# Designing an antibody against a Micrococcaceae cupredoxin domain

This site on a cupredoxin domain-containing protein from Micrococcaceae poses a problem of mixed chemistry. Nonpolar side chains lie among acidic and basic ones, so an antibody must cover a greasy surface without stranding nearby charges away from water. All structures and binding effects described here are computed estimates that only experiments could confirm.

Target: MRLSNRVLAAAAAGLLTGLAGCGSPGGGAAPQPTSSGSSSVAQDSSGSATVTISGFAYQVPASVKPGATVTVVNKDSAPHTVTAKDKGGFDVEVDAGKTATFTAPAEAGEYGIICTFHPKMSGTLVVK

Starting antibody Fv: VH: QVQLVQSGAEVKKPGASVKVSCKAFGYTFTNYAIHWVRQAPGQGLEWVGWIFMNIDAARYAQKFQGRVTMTRDTSISTAYMELSRLRSDDTAVYYCARTYITDDYPFDSWGQGTMVTVSS VL: DIQMTQSPSSVSASVGDRVTIACQASQYIDDDLNWYQQRPGKAPQLLIYAAKNLQSGVPSRFSGSGSGTDFTLTINSLQPEDFATYYCQQTYMIPWTFGGGTKLEIK

Predicted structure:
């Protein structure tokens, strides 16, 4: 059995607290989504819903809640994807240096992740 | 036992489209990805793109972006490649091949090939 | 794109000979390198995956070596069925490019 060669393992869990930003109506830049209260509320046990890509590796949080909005932050100078390997239905492209979002699966479980541009990049999203 | 069976040869005019099918037998279709590779007469192998059978996610080589679409119908274990705006230099044998979704990604089974001829 | 340079483009050899085919990547690809055999009029068939692993059913006279950018396919004691064209392929990043091929002909 061959071990994953040069697998860039996810190093850390639960890294990035999402920063709320939202447009308001009326034309100007409108940064406020749900600005009041969110950061002062006790954080739930799921941690942040952020997947960070750096060095051709996924840094996946320990878990996300079913149906959560997952933010993908690509710190590499190459484009990547967060694509469901066999189940879960998600497929999001994230350009070099950009962010994107996807919705976590509705059912609890472990969901394989692959980059379809760099197929040796893999990880696991835990939904619970 | 594992077998990929492709649709028959096609003759097309420049500007037309062609859709090639690849039907899988003898394995669990959704555990694999299907790749498309072409070979012009007397030439080497050229990767066109791949599609995941379990999710409808496809990626293409840059030179085919905008002209190729890869799809699948999991109910009949069949993958498709459609190439549009055909030119004479698209004349080739088009192969489908599978990979198991693992770290190694070898093309361990190939279809028999489909000859596509583009001539005026 | 990663370019794969195969050499030689053709070789004439006799049954029983040892043949070595080289494949060079334009950048680092670790061991993400496969070898295929293609007989005239047939689809390619997998011989070696991940640089050195023999596919099930492939005779032990075939072997692969290398990592990084330089790879070799060796055929020990050539058999009549080995006269074919051989291709390397990188699977490090898309497009999964192939080498130009090496045609092995009977002398």
């Amino acid at each position: 059995m061959r071990l994953s060669n040069r697998v860039l393992a996810a190093a850390a869990a639960g890294l990035l607290t999402g920063l709320a930003g939202c447009g308001s109506p009326g034309g100007g830049a409108a940064p406020q989504p749900t600005s009041s209260g969110s950061s002062s509320v006790a954080q739930d046990s799921s941690g942040s819903a952020t997947v960070t890509i750096s060095g051709f590796a996924y840094q996946v949080p320990a878990s996300v809640k079913p149906g959560a909005t997952v933010t993908v932050v690509n710190k590499d100078s190459a484009p990547h994807t967060v694509t469901a390997k066999d189940k879960g239905g998600f497929d999001v492209e994230v350009d070099a240096g950009k962010t994107a979002t996807f919705t976590a699966p509705a059912e609890a479980g472990e969901y394989g992740i692959i980059c379809t541009f760099h197929p040796k990049m893999s990880g696991t999203l835990v939904v619970k | 036992q594992v077998q990929l069976v492709q649709s028959g040869a096609e003759v097309k005019k420049p500007g037309a489209s062609v859709k090639v099918s690849c039907k899988a037998f003898g394995y669990t279709f959704t555990n694999y990805a299907i790749h498309w590779v072409r070979q012009a007469p007397g030439q080497g192998l050229e990767w066109v793109g791949w599609i995941f059978m379990n999710i409808d996610a496809a990626r293409y080589a840059q030179k085919f972006q905008g002209r190729v679409t890869m799809t699948r119908d999991t109910s009949i274990s069949t993958a498709y490649m459609e190439l549009s705006r055909l030119r004479s230099d698209d004349t080739a044998v088009y192969y489908c091949a599978r990979t198991y979704i693992t770290d190694d990604y070898p093309f361990d089974s190939w279809g028999q090939g489909t000859m596509v001829t583009v001539s005026s | 794109d990663i370019q794969m340079t195969q050499s030689p483009s053709s070789v004439s050899a006799s049954v029983g000979d040892r043949v070595t085919i080289a494949c060079q990547a334009s950048q680092y690809i670790d061991d993400d390198l496969n070898w295929y055999q293609q007989r005239p009029g047939k689809a390619p068939q997998l011989l070696i995956y991940a640089a050195k692993n023999l596919q099930s059913g492939v005779p032990s006279r075939f072997s692969g070596s290398g990592s990084g950018t330089d790879f070799t396919l060796t055929i020990n004691s050539l058999q009549p069925e080995d006269f074919a064209t051989y291709y390397c392929q990188q699977t490090y990043m898309i497009p999964w490019t192939f080498g130009g091929g090496t045609k092995l002909e009977i002398k």

Numbering is sequential along each chain rather than following an antibody scheme. Antibody residues are marked heavy or light, and all others belong to the target. Each trial modifies the template, the best design so far, beginning with the starting antibody.

1. Heavy I55L+I101Q changes a CDR-H2 residue that grazes target T83 and A84 and a CDR-H3 residue resting on K85. Predicted affinity falls, and the template stays. Glutamine only brushes K85, and heavy N54 stops packing against D86. A nonpolar side chain may better suit the lysine's hydrocarbon stem.

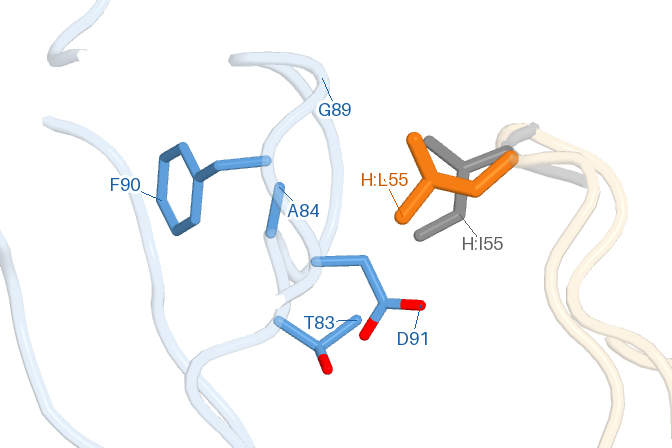
Heavy I55L near target T83, A84 and D91, with the old binder overlaid on the new pose (old side chain gray, new orange, target blue). These views use one predicted model apiece and draw its polar contacts as dashes; the discussion ignores those that don't recur across predictions.

2. Heavy F52G+N54Q+R59L comes with light Y28A, which has no steady contact to alter. Heavy F52 covers I114 and T116, heavy N54 hydrogen-bonds to the D86 backbone, and heavy R59 forms salt bridges with target D91 and E93. The variant is far less likely to bind, by the model, and is dropped. No reliable pose emerges, though losing both a ring and a charge could plausibly undermine CDR-H2.

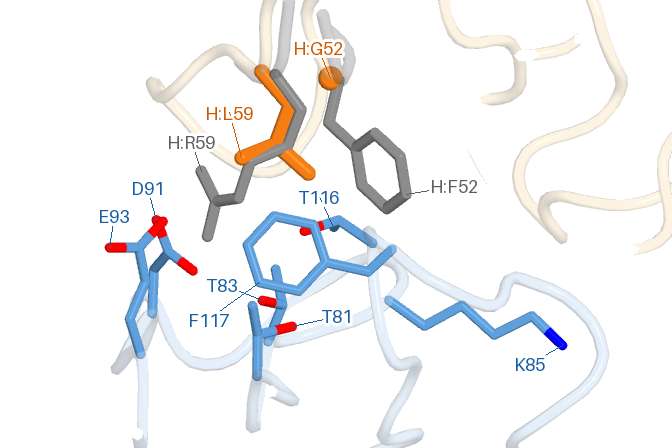
Heavy R59L+F52G on the earlier pose, near target D91, E93 and T116.

3. Heavy F52T+D103E+D104E alters the ring over I114 and T116 and two CDR-H3 aspartates touching K120, while light D30N changes a residue without a steady partner. A weaker binder is expected, so the template stands. Threonine loses contact, and heavy E104 lacks the K120 salt bridge. These losses may outweigh heavy E103's new contact with R6 and backbone hydrogen bond to K120.

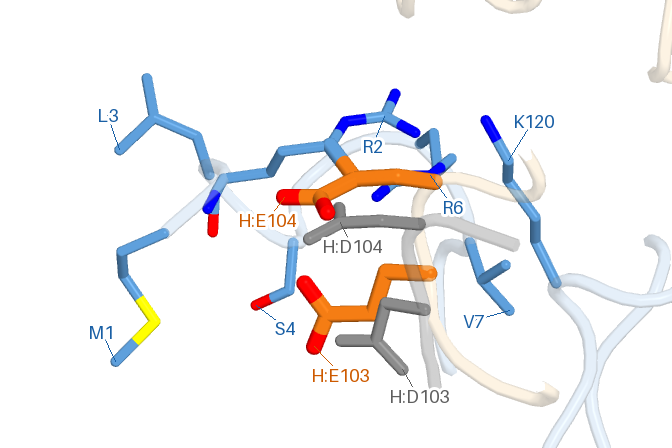
Heavy D103E+D104E near target R2, R6 and K120.

4. Heavy N54R+A57M+R59H+Y105F replaces, respectively, contacts with D86, with D91, with the target's D91/E93 pair, and with I114 and P119. Predicted affinity falls sharply, and nothing is kept. The pose is uncertain, but histidine, shorter than arginine and mostly neutral, probably serves the acidic pair poorly.

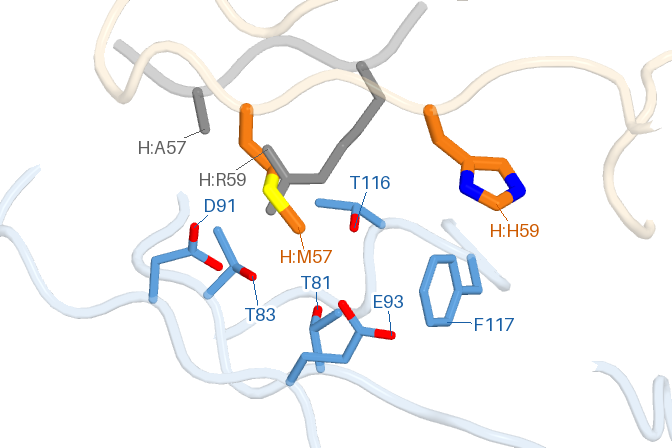
Heavy R59H+A57M near target D91, E93 and T116.

5. Heavy N54G+D103G+Y105G+F107L removes side chains touching D86, K120, I114 and P119, and shrinks one with no steady contact. The set is predicted to be very harmful and is discarded. No dependable pose shows why; lost packing and added loop flexibility are both possible.

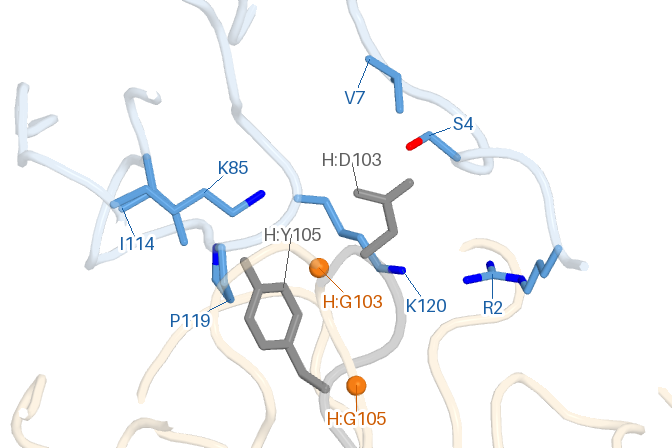
Heavy D103G+Y105G on the earlier pose, near target I114, P119 and K120.

6. Heavy F52Y+I101V adds a hydroxyl to the ring on I114 and T116 and shortens the side chain on K85. The variant is predicted to bind more weakly, leaving the template unchanged. Its placement is too uncertain for contacts to explain the result.

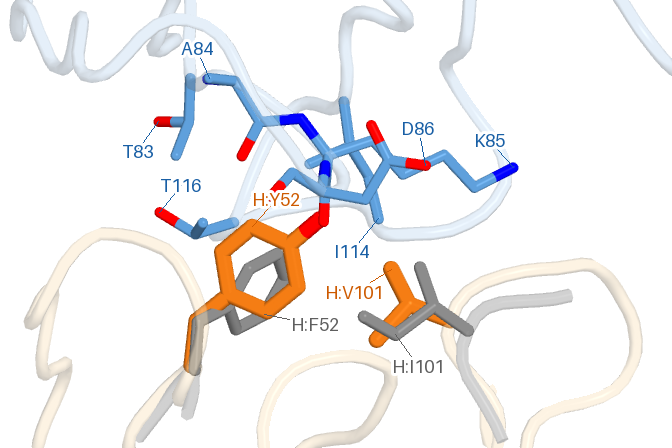
Heavy F52Y+I101V on the earlier pose, near target K85, I114 and T116.

7. Heavy W50T+D103M+D104Y and light D32Q replace a CDR-H2 tryptophan that hydrogen-bonds to the T116 backbone and three aspartates around K120. Binding is less likely, by the model, and the template stays. No pose can be trusted, but removing the lysine's countercharges and the tryptophan's broad face could both contribute.

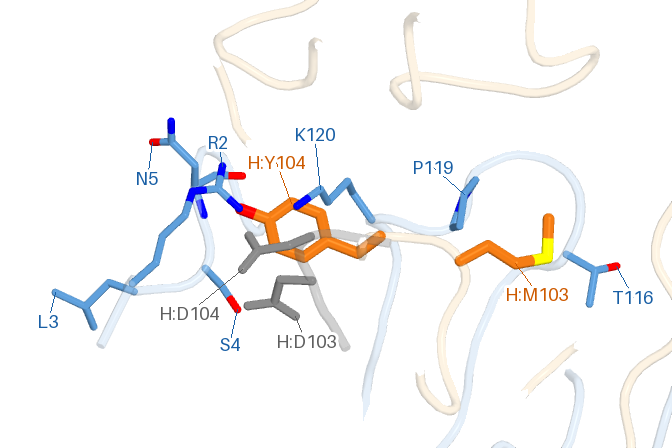
Heavy D103M+D104Y on the earlier pose, near target R2, P119 and K120.

8. Heavy I55L, beside A84, joins light T91Y+M93H+W96Y in CDR-L3, where the old residues respectively graze P119, lean on H118 and cover P119. Predicted affinity falls, so none is retained. Heavy L55 now packs against A84 and the H118 and P119 contacts survive, but light D32 loses its packing on K120. The bulky light Y91 may disturb that corner.

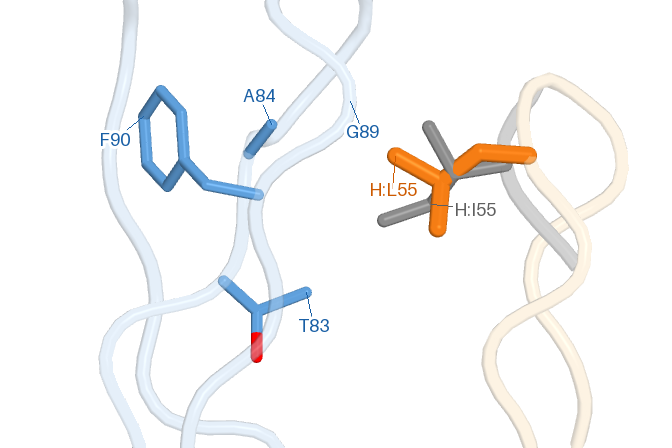
Heavy I55L near target T83, A84, G89 and F90.

9. Heavy F52L+A57V+Y105F alters contacts with I114, T116, D91 and P119, while light M93E changes the residue against H118. This design is predicted to bind more tightly and becomes the template. In a shifted pose, heavy V57 adds T83, heavy F105 lies against P119 and K120, and light E93 hydrogen-bonds to H118. Together these may outweigh the looser fit of heavy L52.

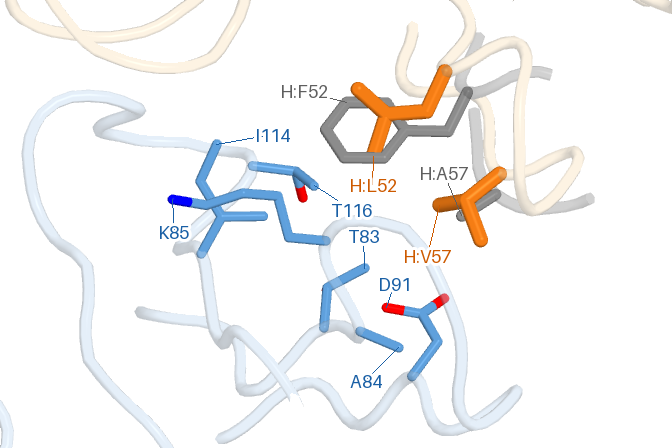
Heavy F52L+A57V near target T83, D91, I114 and T116.

10. Heavy N54G removes the side chain bonded to the D86 backbone, and light W96F shrinks the ring on P119. Predicted affinity rises greatly, and both enter the template. The pose shifts, with light F96 still on P119, but heavy G54 only skims D86, heavy W50 leaves P119 and heavy F105 leaves K120. These contacts do not explain the gain; smaller residues may let the loops settle with less strain.

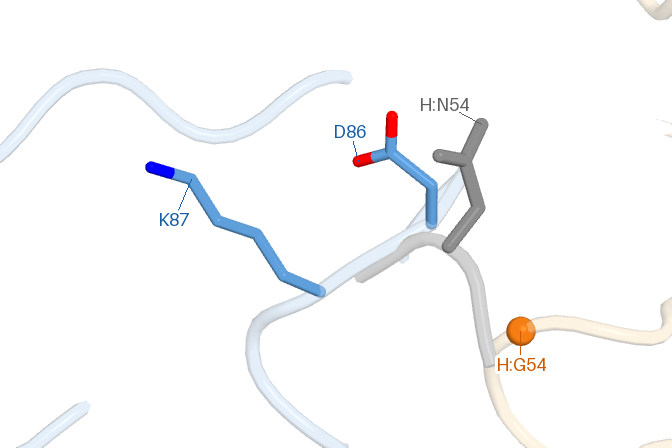
Heavy N54G near target D86 and K87.

11. Heavy W50Y+R59V changes two hydrogen-bond partners of T116, of which the arginine also pairs with D91. The combination is predicted to be harmful and is set aside. Tyrosine preserves the backbone bond, while valine touches R6, T116 and F117 without polar bonds. The missing salt bridge and hydrogen bond are the likeliest causes.

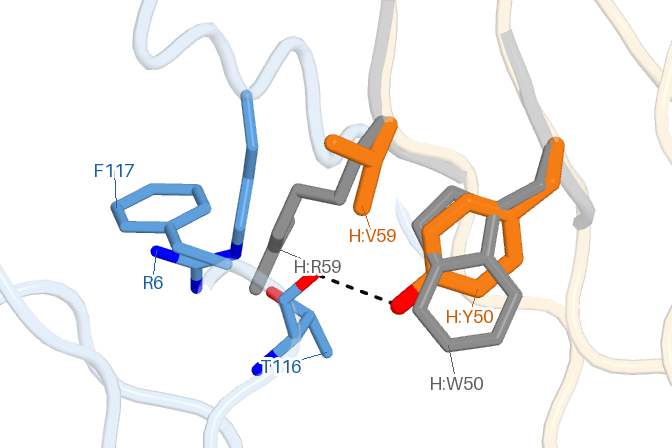
Heavy R59V+W50Y near target R6, T116 and F117, with the old binder overlaid on the new pose.

12. Heavy D56G+I101L+D103G accompanies light T91S. Heavy I101 rests on K85 and I114, while the others touch the target faintly at most. The result is expected to be a stronger binder and becomes the template. Heavy L101 adds a backbone hydrogen bond to K85, and heavy W50, L52 and R59 gain packing on target P119, T116 and E93, respectively. Better overall seating may compensate for a lost salt bridge between light D30 and K120.

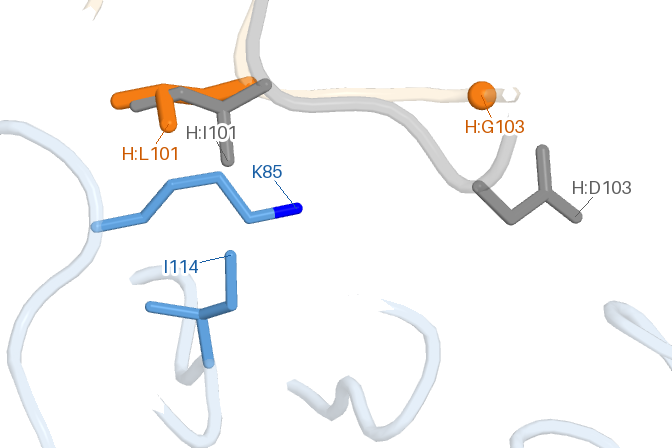
Heavy I101L+D103G near target K85 and I114, with the old binder overlaid on the new pose.

13. Heavy L52Y changes a T116 contact. Light D31I+Y92E+I94R replaces, in order, a salt-bridge partner of R2 and R6, a ring skimming H118, and a residue against F117. Predicted affinity falls steeply, and the template holds. Light E92 and R94 make new hydrogen bonds, but light I31 cannot form the salt bridges, and heavy W50 loses its T116 bond as the pose moves. The new bonds apparently cannot repay those losses.

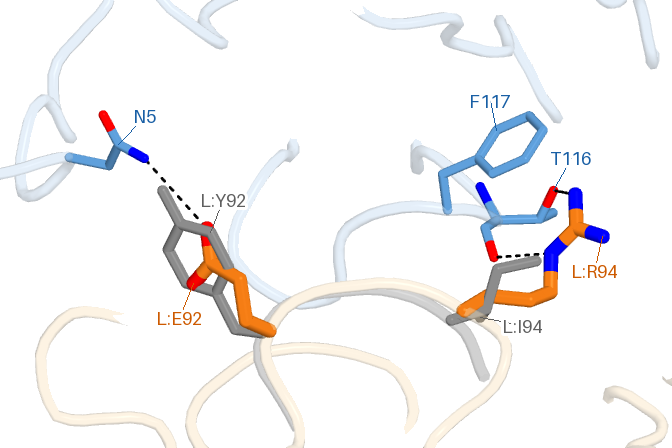
Light Y92E+I94R near target N5, T116 and F117.

14. Heavy W50S+R59L alters contacts with T116, P119 and the acidic pair, while light N53I+E93S changes a faint R2 contact and the H118 hydrogen bond. By the model, this variant is much less likely to bind, so it is dropped. It has no reliable pose, perhaps because several anchors disappear at once.

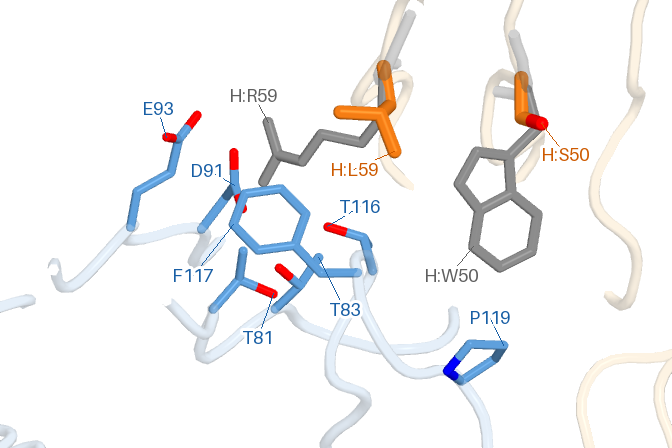
Heavy R59L+W50S on the earlier pose, near target D91, E93, T116 and P119.

15. Heavy I55L reshapes a side chain on A84, D86 and K87, and light D30Q replaces a hydrogen-bond partner of N5. Weaker binding is predicted, and neither is kept. Leucine trades K87 for G89, and glutamine touches N5 without bonding. The shifted pose also loses packing on target E93 and K85, which may add to the cost.

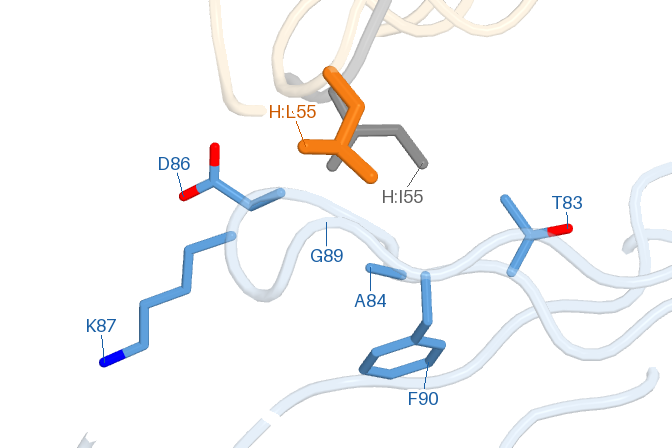
Heavy I55L near target A84, D86, K87 and G89.

16. Heavy G54A+I55V changes residues facing A84, D86 and K87, while light A50G+I94W alters a glancing R2 contact and the partner of F117. Predicted affinity falls, and the template remains. Heavy A54 meets D86 and light W94 holds F117, but heavy V55 misses K87. Heavy F105 also leaves I114 and light D32 loses its R6 salt bridge, suggesting a poorer overall fit.

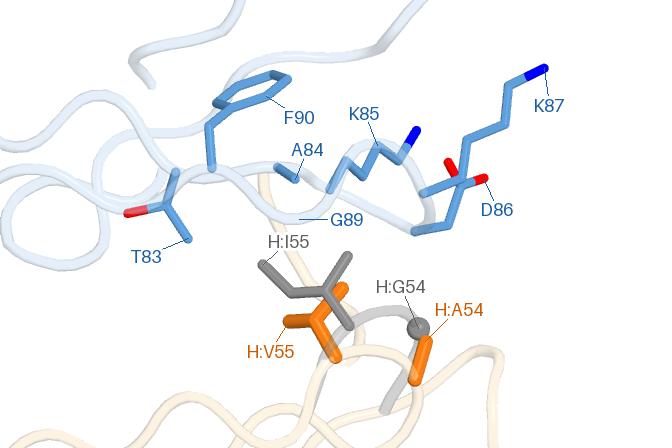
Heavy I55V+G54A near target A84, D86 and K87.

The best design is the template from trial 12, predicted to bind far more tightly than the start. It carries heavy F52L+N54G+D56G+A57V+I101L+D103G+Y105F and light T91S+M93E+W96F.

Final design: VH: QVQLVQSGAEVKKPGASVKVSCKAFGYTFTNYAIHWVRQAPGQGLEWVGWILMGIGVARYAQKFQGRVTMTRDTSISTAYMELSRLRSDDTAVYYCARTYLTGDFPFDSWGQGTMVTVSS VL: DIQMTQSPSSVSASVGDRVTIACQASQYIDDDLNWYQQRPGKAPQLLIYAAKNLQSGVPSRFSGSGSGTDFTLTINSLQPEDFATYYCQQSYEIPFTFGGGTKLEIK

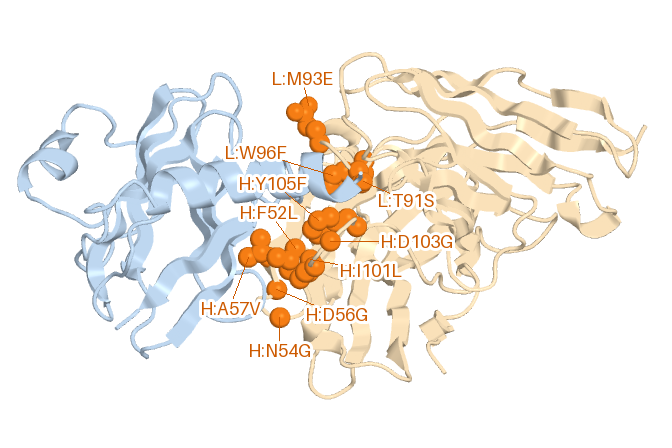
The final complex, with the target pale blue, the antibody pale orange and side chains that differ from the start as orange spheres.

The predictions favor a nonpolar center flanked by matched charges. At the center, they favor aromatic rings at heavy 50, heavy 105 and light 96 over target I114, T116 and P119, with light I94 against F117 and light E93 bonding to H118. On the flanks, they favor arginine at heavy 59 for target D91 and E93, and aspartates at heavy 104, light 31 and light 32 for the basic group of R2, R6 and K120. Aliphatic side chains at heavy 52, 55, 57 and 101, with glycines at heavy 54, 56 and 103, complete the preferred loops.

Because substitutions always came in groups, none has an isolated effect. Still, the predictions argue against neutralizing those salt-bridge partners, replacing the central rings with small residues, putting tyrosine at heavy 52, or exchanging the isoleucine at heavy 55.